A three-helix minibinder on the winged-helix domain of a PadR-family regulator

The surface covered by the binder combines a helical face with a neighbouring strand and loop region, on the N-terminal domain of a PadR-family transcription regulator from Actinomycetes. It is rich in aromatic side chains, prolines and positive charge. Every structure and every outcome described here was computed by a model, and none was measured in an experiment.

Target sequence: MENLGRITPATAMVLEVLLSVDSVWGLQVVKDVGKKPGTVYPILDRLEAAGWVQGEWDSTEERKGPRRRYYRLVAEARPLASEYVKVQQAKAPSPASRPSPVMSEEQWCGA

The binder is a 76-residue protein, and its second helix lies across most of this surface, with the third helix alongside.

Starting binder sequence: QYIEDIVRAFEAMLRALERYVRRRGFEYDKNLVYMFNDIQYLLRGIRESDGDESEEDLRDAREALMDLINYIRRLQ

On the target, the helical part of the site includes Leu27, Lys31, Pro37, Gly38, Tyr41, Pro42 and Asp45. Trp57, Arg69 and Tyr71 come from strands, while Trp25 and the stretch from Arg63 to Arg68 lie in loops. In the starting design, the binder's Tyr34 packed on the target's Tyr41, Trp57 and Arg69, and its Tyr41 sat among the target's Trp25, Pro66, Arg67 and Arg68. On the third helix, the binder's Glu56 and Asp60 formed salt bridges with the target's Lys31. This design was the first reference.

Trial 1 combined Y34W/I39T, both on helix 2. Tyr34 packed on the target's Tyr41, Trp57 and Arg69, whereas Ile39 had no steady contact with the target. The variant was predicted to bind far more weakly, so the reference stayed as it was. Trp34 kept the target's Tyr41 and Trp57 and met Asp45, but lost Arg69. The whole pose shifted, and the salt bridge from the binder's Glu56 to the target's Lys31 disappeared. The larger tryptophan may have fitted poorly here, though Thr39 was changed at the same time.

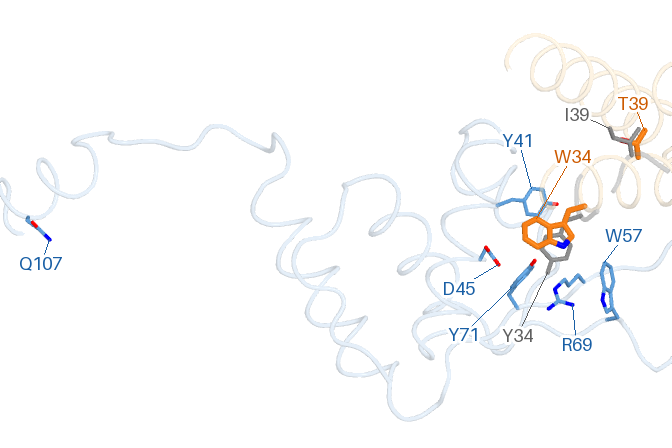
Y34W and I39T, with the old side chains in gray, the new ones in orange and target residues including Tyr41, Asp45, Trp57 and Arg69 in blue. Dashes in these pictures mark polar contacts in a single prediction; the text counts only contacts that most of the models share.

Trial 2 made Y41D/E48W in the starting design. The binder's Tyr41 packed on the target's Trp25, Pro66, Arg67 and Arg68 and hydrogen-bonded to Arg68, while the binder's Glu48 formed a salt bridge with the target's Arg63. Predicted affinity decreased sharply, and the reference was kept. The model did not settle on a reliable placement for this variant, so its contacts cannot be read. One plausible cause is the loss of a large aromatic side chain from the middle of the loop contacts.

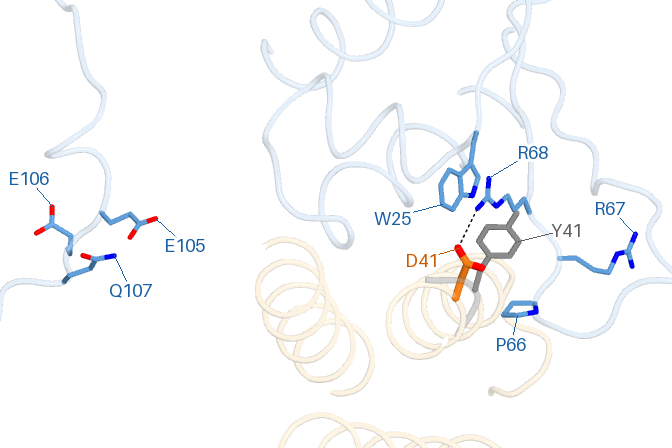
Y41D, shown with the target's Trp25, Pro66, Arg67 and Arg68.

Trial 3 brought together E18R/N31T/R44F. Glu18, on helix 1, had no steady target contact. Asn31 packed on the target's Tyr41 and Pro42. Arg44 packed on the target's Arg63 and Pro66 and hydrogen-bonded to the backbone of Pro66, but its positive charge lay close to that of Arg63. This variant was predicted to bind more tightly and became the new reference. Phe44 packed on the target's Lys64, Gly65 and Pro66, Thr31 kept only Tyr41, and Arg18 still made no contact. The pose also shifted. Removing a like-charge clash and adding an aromatic ring beside proline probably helped, but the three replacements were never separated.

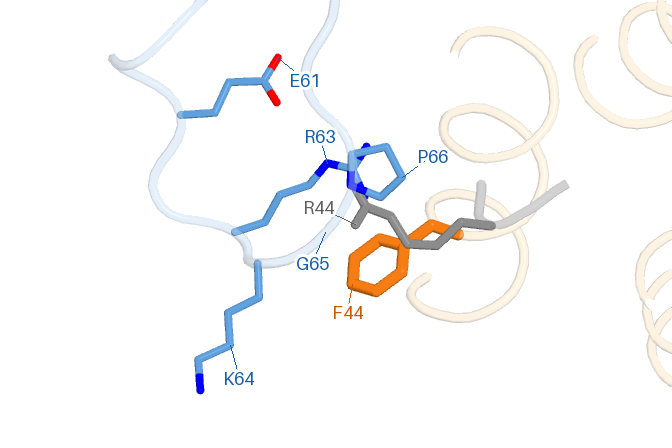
R44F, shown with the target's Glu61, Arg63, Lys64, Gly65 and Pro66.

Trial 4 tested Y34L/L42N on the new reference. Tyr34 again packed on the target's Tyr41, Trp57 and Arg69, and Leu42 packed on Trp25 and Leu27. The pair was predicted to bind much more weakly, leaving the reference unchanged. Leu34 reached the same three target residues, whereas Asn42 had only a marginal contact with Leu27. A polar side chain probably suits that greasy spot badly, although the loss of the aromatic ring at position 34 may also have counted.

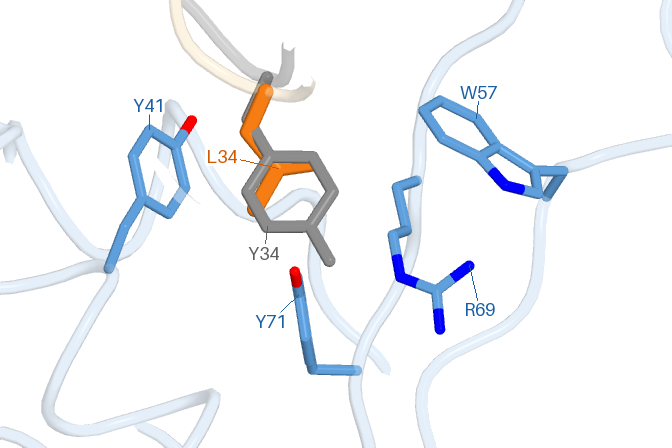
Y34L, shown with the target's Tyr41, Trp57, Arg69 and Tyr71.

Trial 5 applied two conservative replacements, R24K/F44Y. Arg24, on helix 1, had no steady target contact, and Phe44 packed on the target's Lys64, Gly65 and Pro66. Predicted affinity was essentially unchanged, and the reference was retained. Tyr44 kept all three packing contacts and added a hydrogen bond to the backbone of Lys64. The extra bond brought no visible gain, which suggests that the aromatic ring does most of the work at this position.

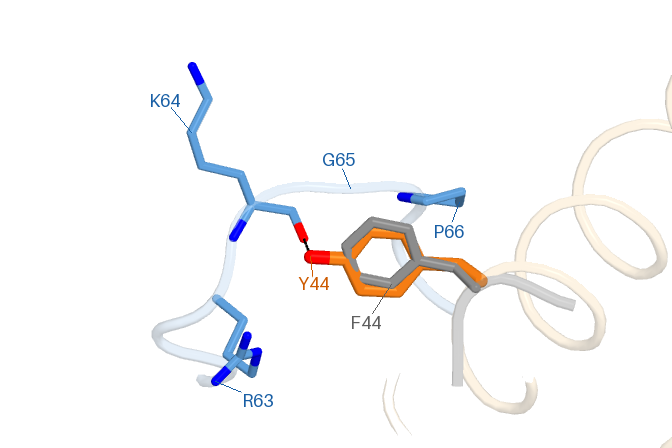
F44Y, shown with the target's Arg63, Lys64, Gly65 and Pro66.

Trial 6 returned to the positions of trial 4 with Y34F/L42K. The residues replaced were the same: Tyr34 against the target's Tyr41, Trp57 and Arg69, and Leu42 against Trp25 and Leu27. The variant was predicted to bind far more weakly, and the reference did not change. Phe34 preserved every packing contact of the tyrosine, but Lys42 lost steady contact with the target altogether. The binder's Asp38 also lost its hydrogen bond to the target's Trp25. Placing a charge where leucine had met nonpolar surface is the likelier problem, though the missing tyrosine hydroxyl cannot be excluded.

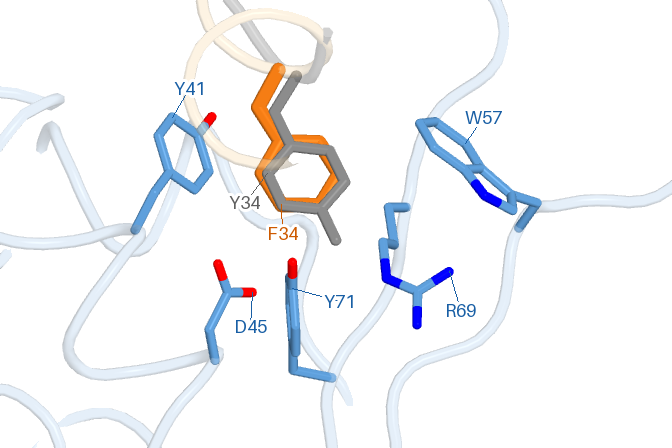
Y34F, shown with the target's Tyr41, Asp45, Trp57, Arg69 and Tyr71.

Trial 7 paired Y34E/Q40S. Tyr34 held its usual place against the target's Tyr41, Trp57 and Arg69, and Gln40 packed on Pro66. Predicted affinity decreased, by a plain rather than a large margin, and the reference stood. Glu34 formed a salt bridge with the target's Arg69 and a hydrogen bond to Tyr71, but no longer packed on Trp57. Ser40 still touched Pro66. The new charge pairing apparently did not make up for the lost aromatic packing, with some doubt left by the change at position 40.

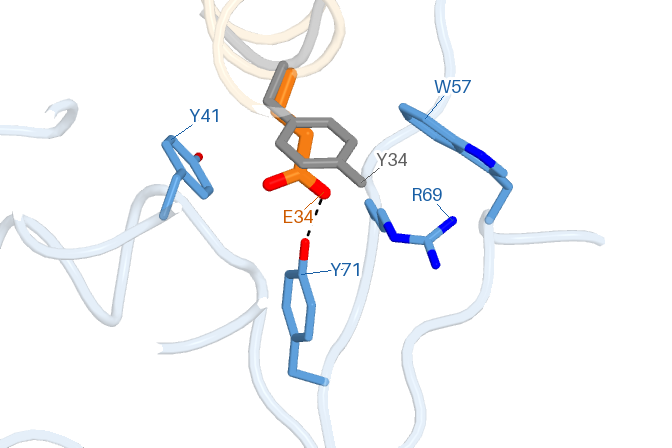
Y34E, shown with the target's Tyr41, Trp57, Arg69 and Tyr71.

Trial 8 introduced K30H/D38W/F44W. Lys30 formed a salt bridge with the target's Asp45. Asp38 hydrogen-bonded to the target's Trp25 and Tyr41 and packed on Trp25 and Leu27, and Phe44 lay against Lys64, Gly65 and Pro66. The triple variant was predicted to bind much more weakly, so the reference was not replaced. No dependable placement emerged from the model, and the new contacts are therefore unknown. Exchanging a small, charged Asp38 for a bulky tryptophan could have disrupted the fit, but any of the three may have contributed.

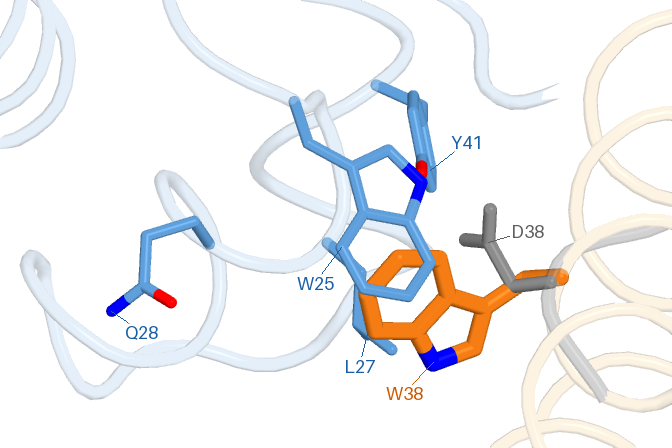
D38W, with the variant laid onto the earlier design's pose, near the target's Trp25, Leu27, Gln28 and Tyr41.

Trial 9 combined T31I/D60E/Y71N. Thr31 packed on the target's Tyr41, Asp60 formed a salt bridge with Lys31, and the binder's Tyr71, on helix 3, packed on Gly38. Predicted affinity fell by a large margin, and the reference was carried forward again. Ile31 gained packing on the target's Pro42 and Asp45, and Glu60 retained the salt bridge. Asn71, in contrast, had only a slight contact with Gly38. The smaller, polar asparagine probably gave up useful packing, though that one contact hardly explains so large a drop.

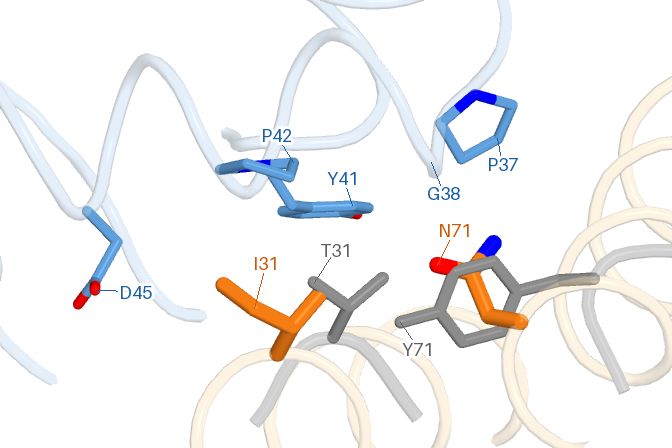
T31I and Y71N, shown with the target's Pro37, Gly38, Tyr41, Pro42 and Asp45.

Trial 10 made R18K/Y34N/D38L. Arg18 had no steady target contact. Tyr34 packed on the target's Tyr41, Trp57 and Arg69, while Asp38 hydrogen-bonded to Trp25 and Tyr41 and packed on Trp25 and Leu27. The variant was predicted to bind far more weakly, and the reference remained in place. Asn34 hydrogen-bonded to the target's Tyr71 but kept packing only on Tyr41. Leu38 packed on Leu27 and Pro37 without the hydrogen bonds of the aspartate. A small polar residue at 34 and a nonpolar one at 38 each seem to have given up something useful, in proportions that cannot be told.

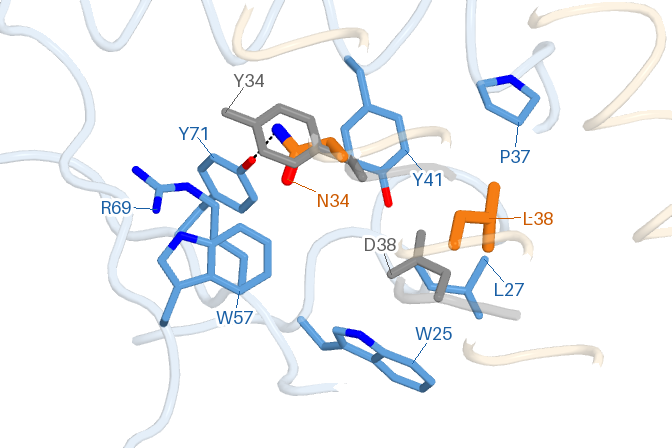
Y34N and D38L, shown with target residues including Trp25, Leu27, Tyr41, Trp57 and Arg69.

Trial 11 changed three contact residues at once, K30I/N37R/Y41W. Lys30 paired with the target's Asp45. Asn37 packed on Trp57 and hydrogen-bonded to the backbone of Arg67. The binder's Tyr41 packed on the target's Trp25, Arg63, Pro66 and Arg68, with a hydrogen bond to Arg68. A large decrease in predicted affinity followed, and the reference was left alone. The pose shifted, and Trp41 now packed on the target's Trp57 and Arg67. Ile30 touched Asp45 without a salt bridge, and Arg37 came close to the like charge of Arg69. That added positive charge on an already positive surface is one probable cost among several.

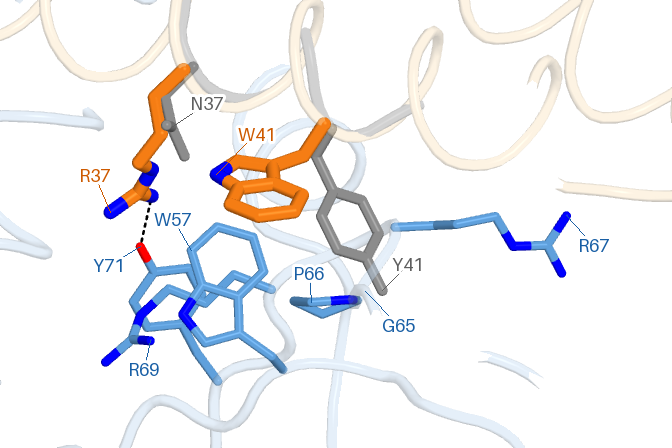
Y41W and N37R, with the old binder laid onto the new pose, near the target's Trp57, Pro66, Arg67 and Arg69.

Trial 12 tried D38L/G45Y/Y71S. Asp38 had its hydrogen bonds to the target's Trp25 and Tyr41, Gly45 had no steady target contact, and the binder's Tyr71 packed on Gly38. The outcome was a much weaker predicted binder, and the reference was unchanged. The model gave no trustworthy placement, so the contacts cannot explain the result. Losing the polar group at position 38 may have played a part.

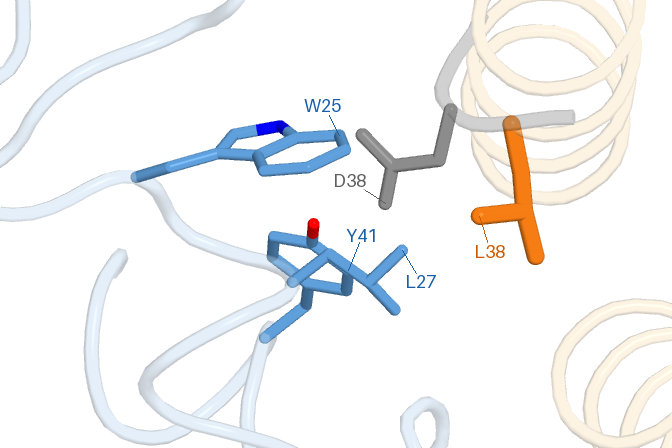
D38L, with the variant laid onto the earlier design's pose, near the target's Trp25, Leu27 and Tyr41.

Trial 13 joined F44D/Y71L. Phe44 packed on the target's Lys64, Gly65 and Pro66, and the binder's Tyr71 packed on Gly38. The variant was predicted to bind more weakly, a plain loss, and the reference was kept. Asp44 made only slight contact with the target's Arg63, Gly65 and Pro66, while Leu71 still packed on Gly38. Despite the positive charges nearby, the short aspartate probably could not replace the packing of the phenylalanine ring.

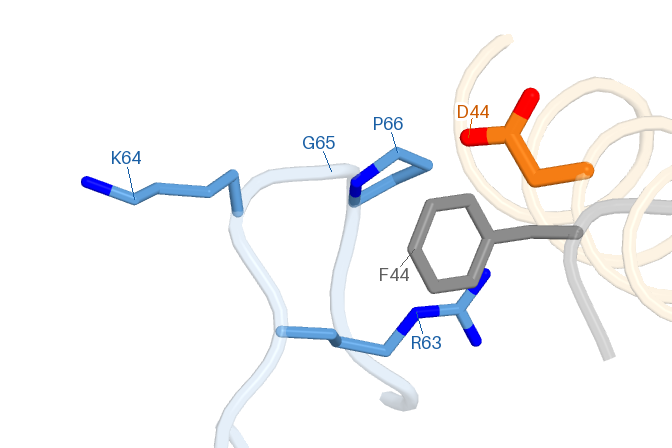
F44D, shown with the target's Arg63, Lys64, Gly65 and Pro66.

Trial 14 moved to helix 3 with E63D/A64V. Neither Glu63 nor Ala64 had a steady contact with the target. Predicted affinity increased, and this variant became the new reference. Val64 packed on the target's Pro37, while Asp63 still touched nothing steadily. Elsewhere, the binder's Tyr34 gained a hydrogen bond to the target's Arg69, and Asp67 gained one to the backbone of Gly38. The larger nonpolar valine beside a proline is a reasonable explanation, although E63D was not tested apart from it.

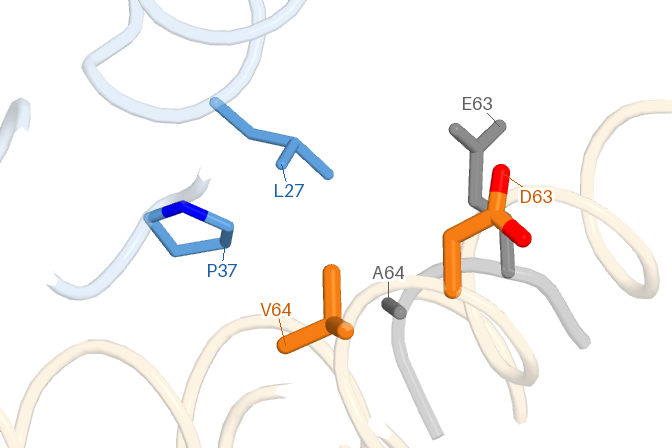
A64V and E63D, shown with the target's Leu27 and Pro37.

Trial 15 tested E27P/Q40A/L42F on this reference. Glu27, in a loop, had no steady target contact. Gln40 packed on the target's Pro66, and Leu42 now only grazed Trp25 and Leu27. The combination was predicted to bind far more weakly, and the reference held. Phe42 packed on Leu27 and Ala40 still met Pro66, but the new contact between Val64 and Pro37 was lost. The contacts near the replacements do not account for so large a drop; proline's rigid backbone at position 27 may have disturbed the binder itself.

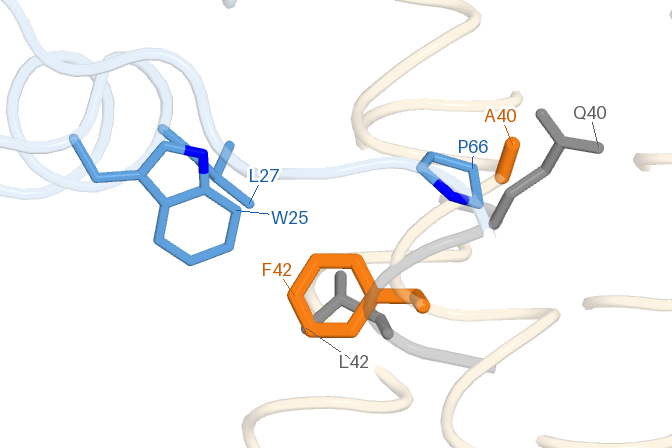
L42F and Q40A, shown with the target's Trp25, Leu27 and Pro66.

Trial 16 paired Y34N/L42F. Tyr34 packed on the target's Tyr41, Trp57 and Arg69 and hydrogen-bonded to Arg69, and Leu42 again only grazed Trp25 and Leu27. Predicted affinity decreased plainly, and the reference did not move. Phe42 packed more fully on both of its target residues. Asn34, however, kept packing only on Tyr41, with a hydrogen bond to Tyr71, and the salt bridge between the binder's Glu56 and the target's Lys31 was gone. Better packing at 42 apparently did not offset the loss of the aromatic ring at 34.

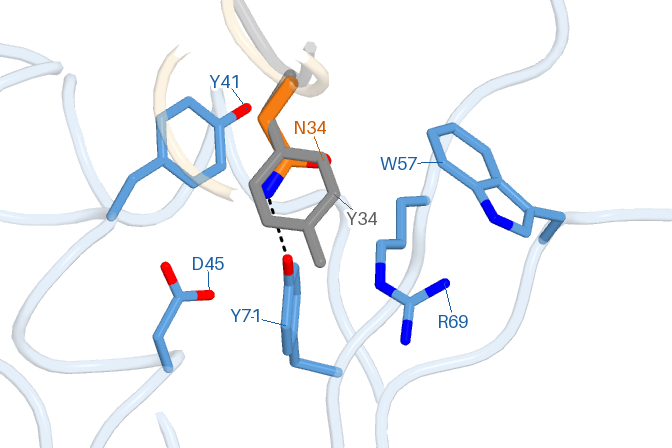
Y34N, shown with the target's Tyr41, Asp45, Trp57, Arg69 and Tyr71.

Trial 17 made M35L/E48Y/R74S. Met35 packed on the target's Pro37 and Tyr41, the binder's Glu48 no longer had a steady target contact, and Arg74 only grazed Gly38. The variant was predicted to bind much more weakly, so the reference survived. Leu35 kept both of the methionine's contacts, and neither Tyr48 nor Ser74 held the target steadily. The binder's Tyr34 lost its hydrogen bond to Arg69, and its Tyr41 lost the one to Glu61. These changes accompany the loss but do not show which replacement caused it.

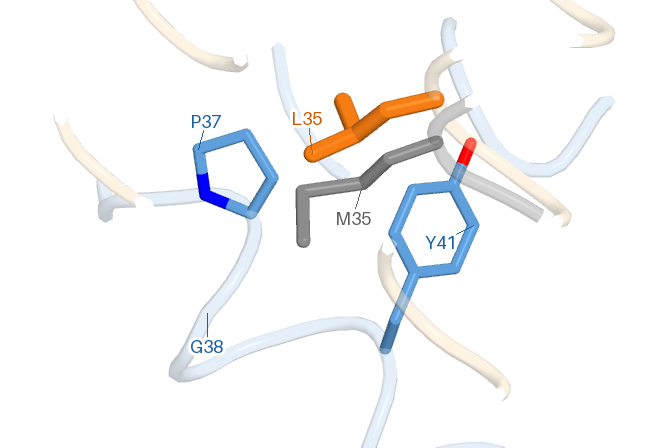
M35L, shown with the target's Pro37, Gly38 and Tyr41.

Trial 18 placed Y34N/D38L on the current reference. Tyr34 had its packing and its hydrogen bond to the target's Arg69, while Asp38 hydrogen-bonded to Trp25 and Tyr41 and packed on Leu27. The pair was predicted to bind more weakly, though not by a large margin, and the reference stayed. Leu38 packed on the target's Trp25, Leu27 and Tyr41, and Asn34 exchanged its contacts with Trp57 and Arg69 for a hydrogen bond to Tyr71. Extra nonpolar packing at 38 probably did not repay the lost hydrogen bonds and aromatic contact.

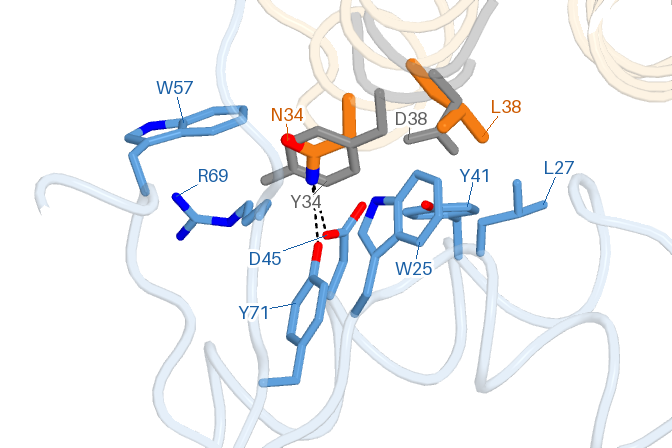
Y34N and D38L, shown with target residues including Trp25, Leu27, Tyr41, Trp57 and Arg69.

The overall best was therefore the design from trial 14, which carries E18R/N31T/R44F/E63D/A64V and is predicted to bind far more tightly than the starting design.

Final binder sequence: QYIEDIVRAFEAMLRALRRYVRRRGFEYDKTLVYMFNDIQYLLFGIRESDGDESEEDLRDARDVLMDLINYIRRLQ

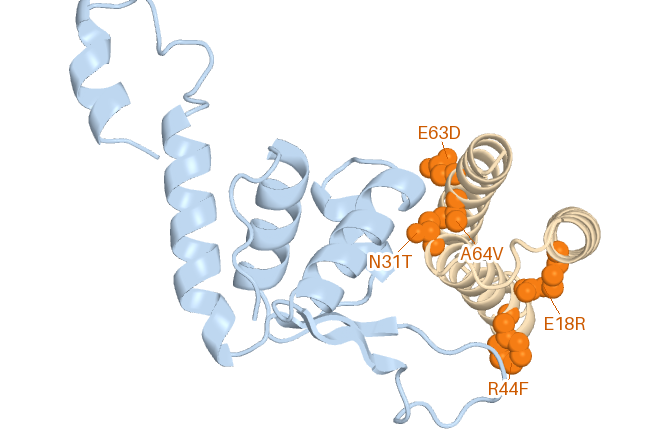
The whole final complex, with the target in pale blue, the binder in pale orange and the side chains that differ from the start as orange spheres.

For this target, the predictions favor a second helix that presents aromatic side chains to the target's Tyr41, Trp57 and the loop around Pro66. At binder position 34, tyrosine was never bettered: tryptophan, leucine, phenylalanine, glutamate and asparagine all came with losses, though always alongside another replacement. Tyrosine is also the best-supported choice at 41, where aspartate and tryptophan both appeared in much weaker variants. At 44, phenylalanine or tyrosine looks suitable. Arginine there faces a like charge, aspartate makes little contact, and tryptophan was seen only in a failed triple.

Between these aromatics, position 38 favors aspartate, which hydrogen-bonds to the target's Trp25 and Tyr41; leucine and tryptophan there went only with losses. Position 42 is best kept nonpolar. Asparagine and lysine lost contact there, while phenylalanine packed well but never appeared in an improved design. On the third helix, the predictions favor acidic residues at 56 and 60 facing the target's Lys31, valine at 64 against Pro37, and tyrosine at 71 against Gly38, with less certainty about the last because its replacements always had company. The things to avoid are added positive charge near the target's arginines, polar or charged side chains facing Leu27, and the assumption that one new salt bridge or hydrogen bond will pay for lost aromatic packing. Since no replacement was tested alone, each of these lessons is a well-founded guess to be checked one position at a time.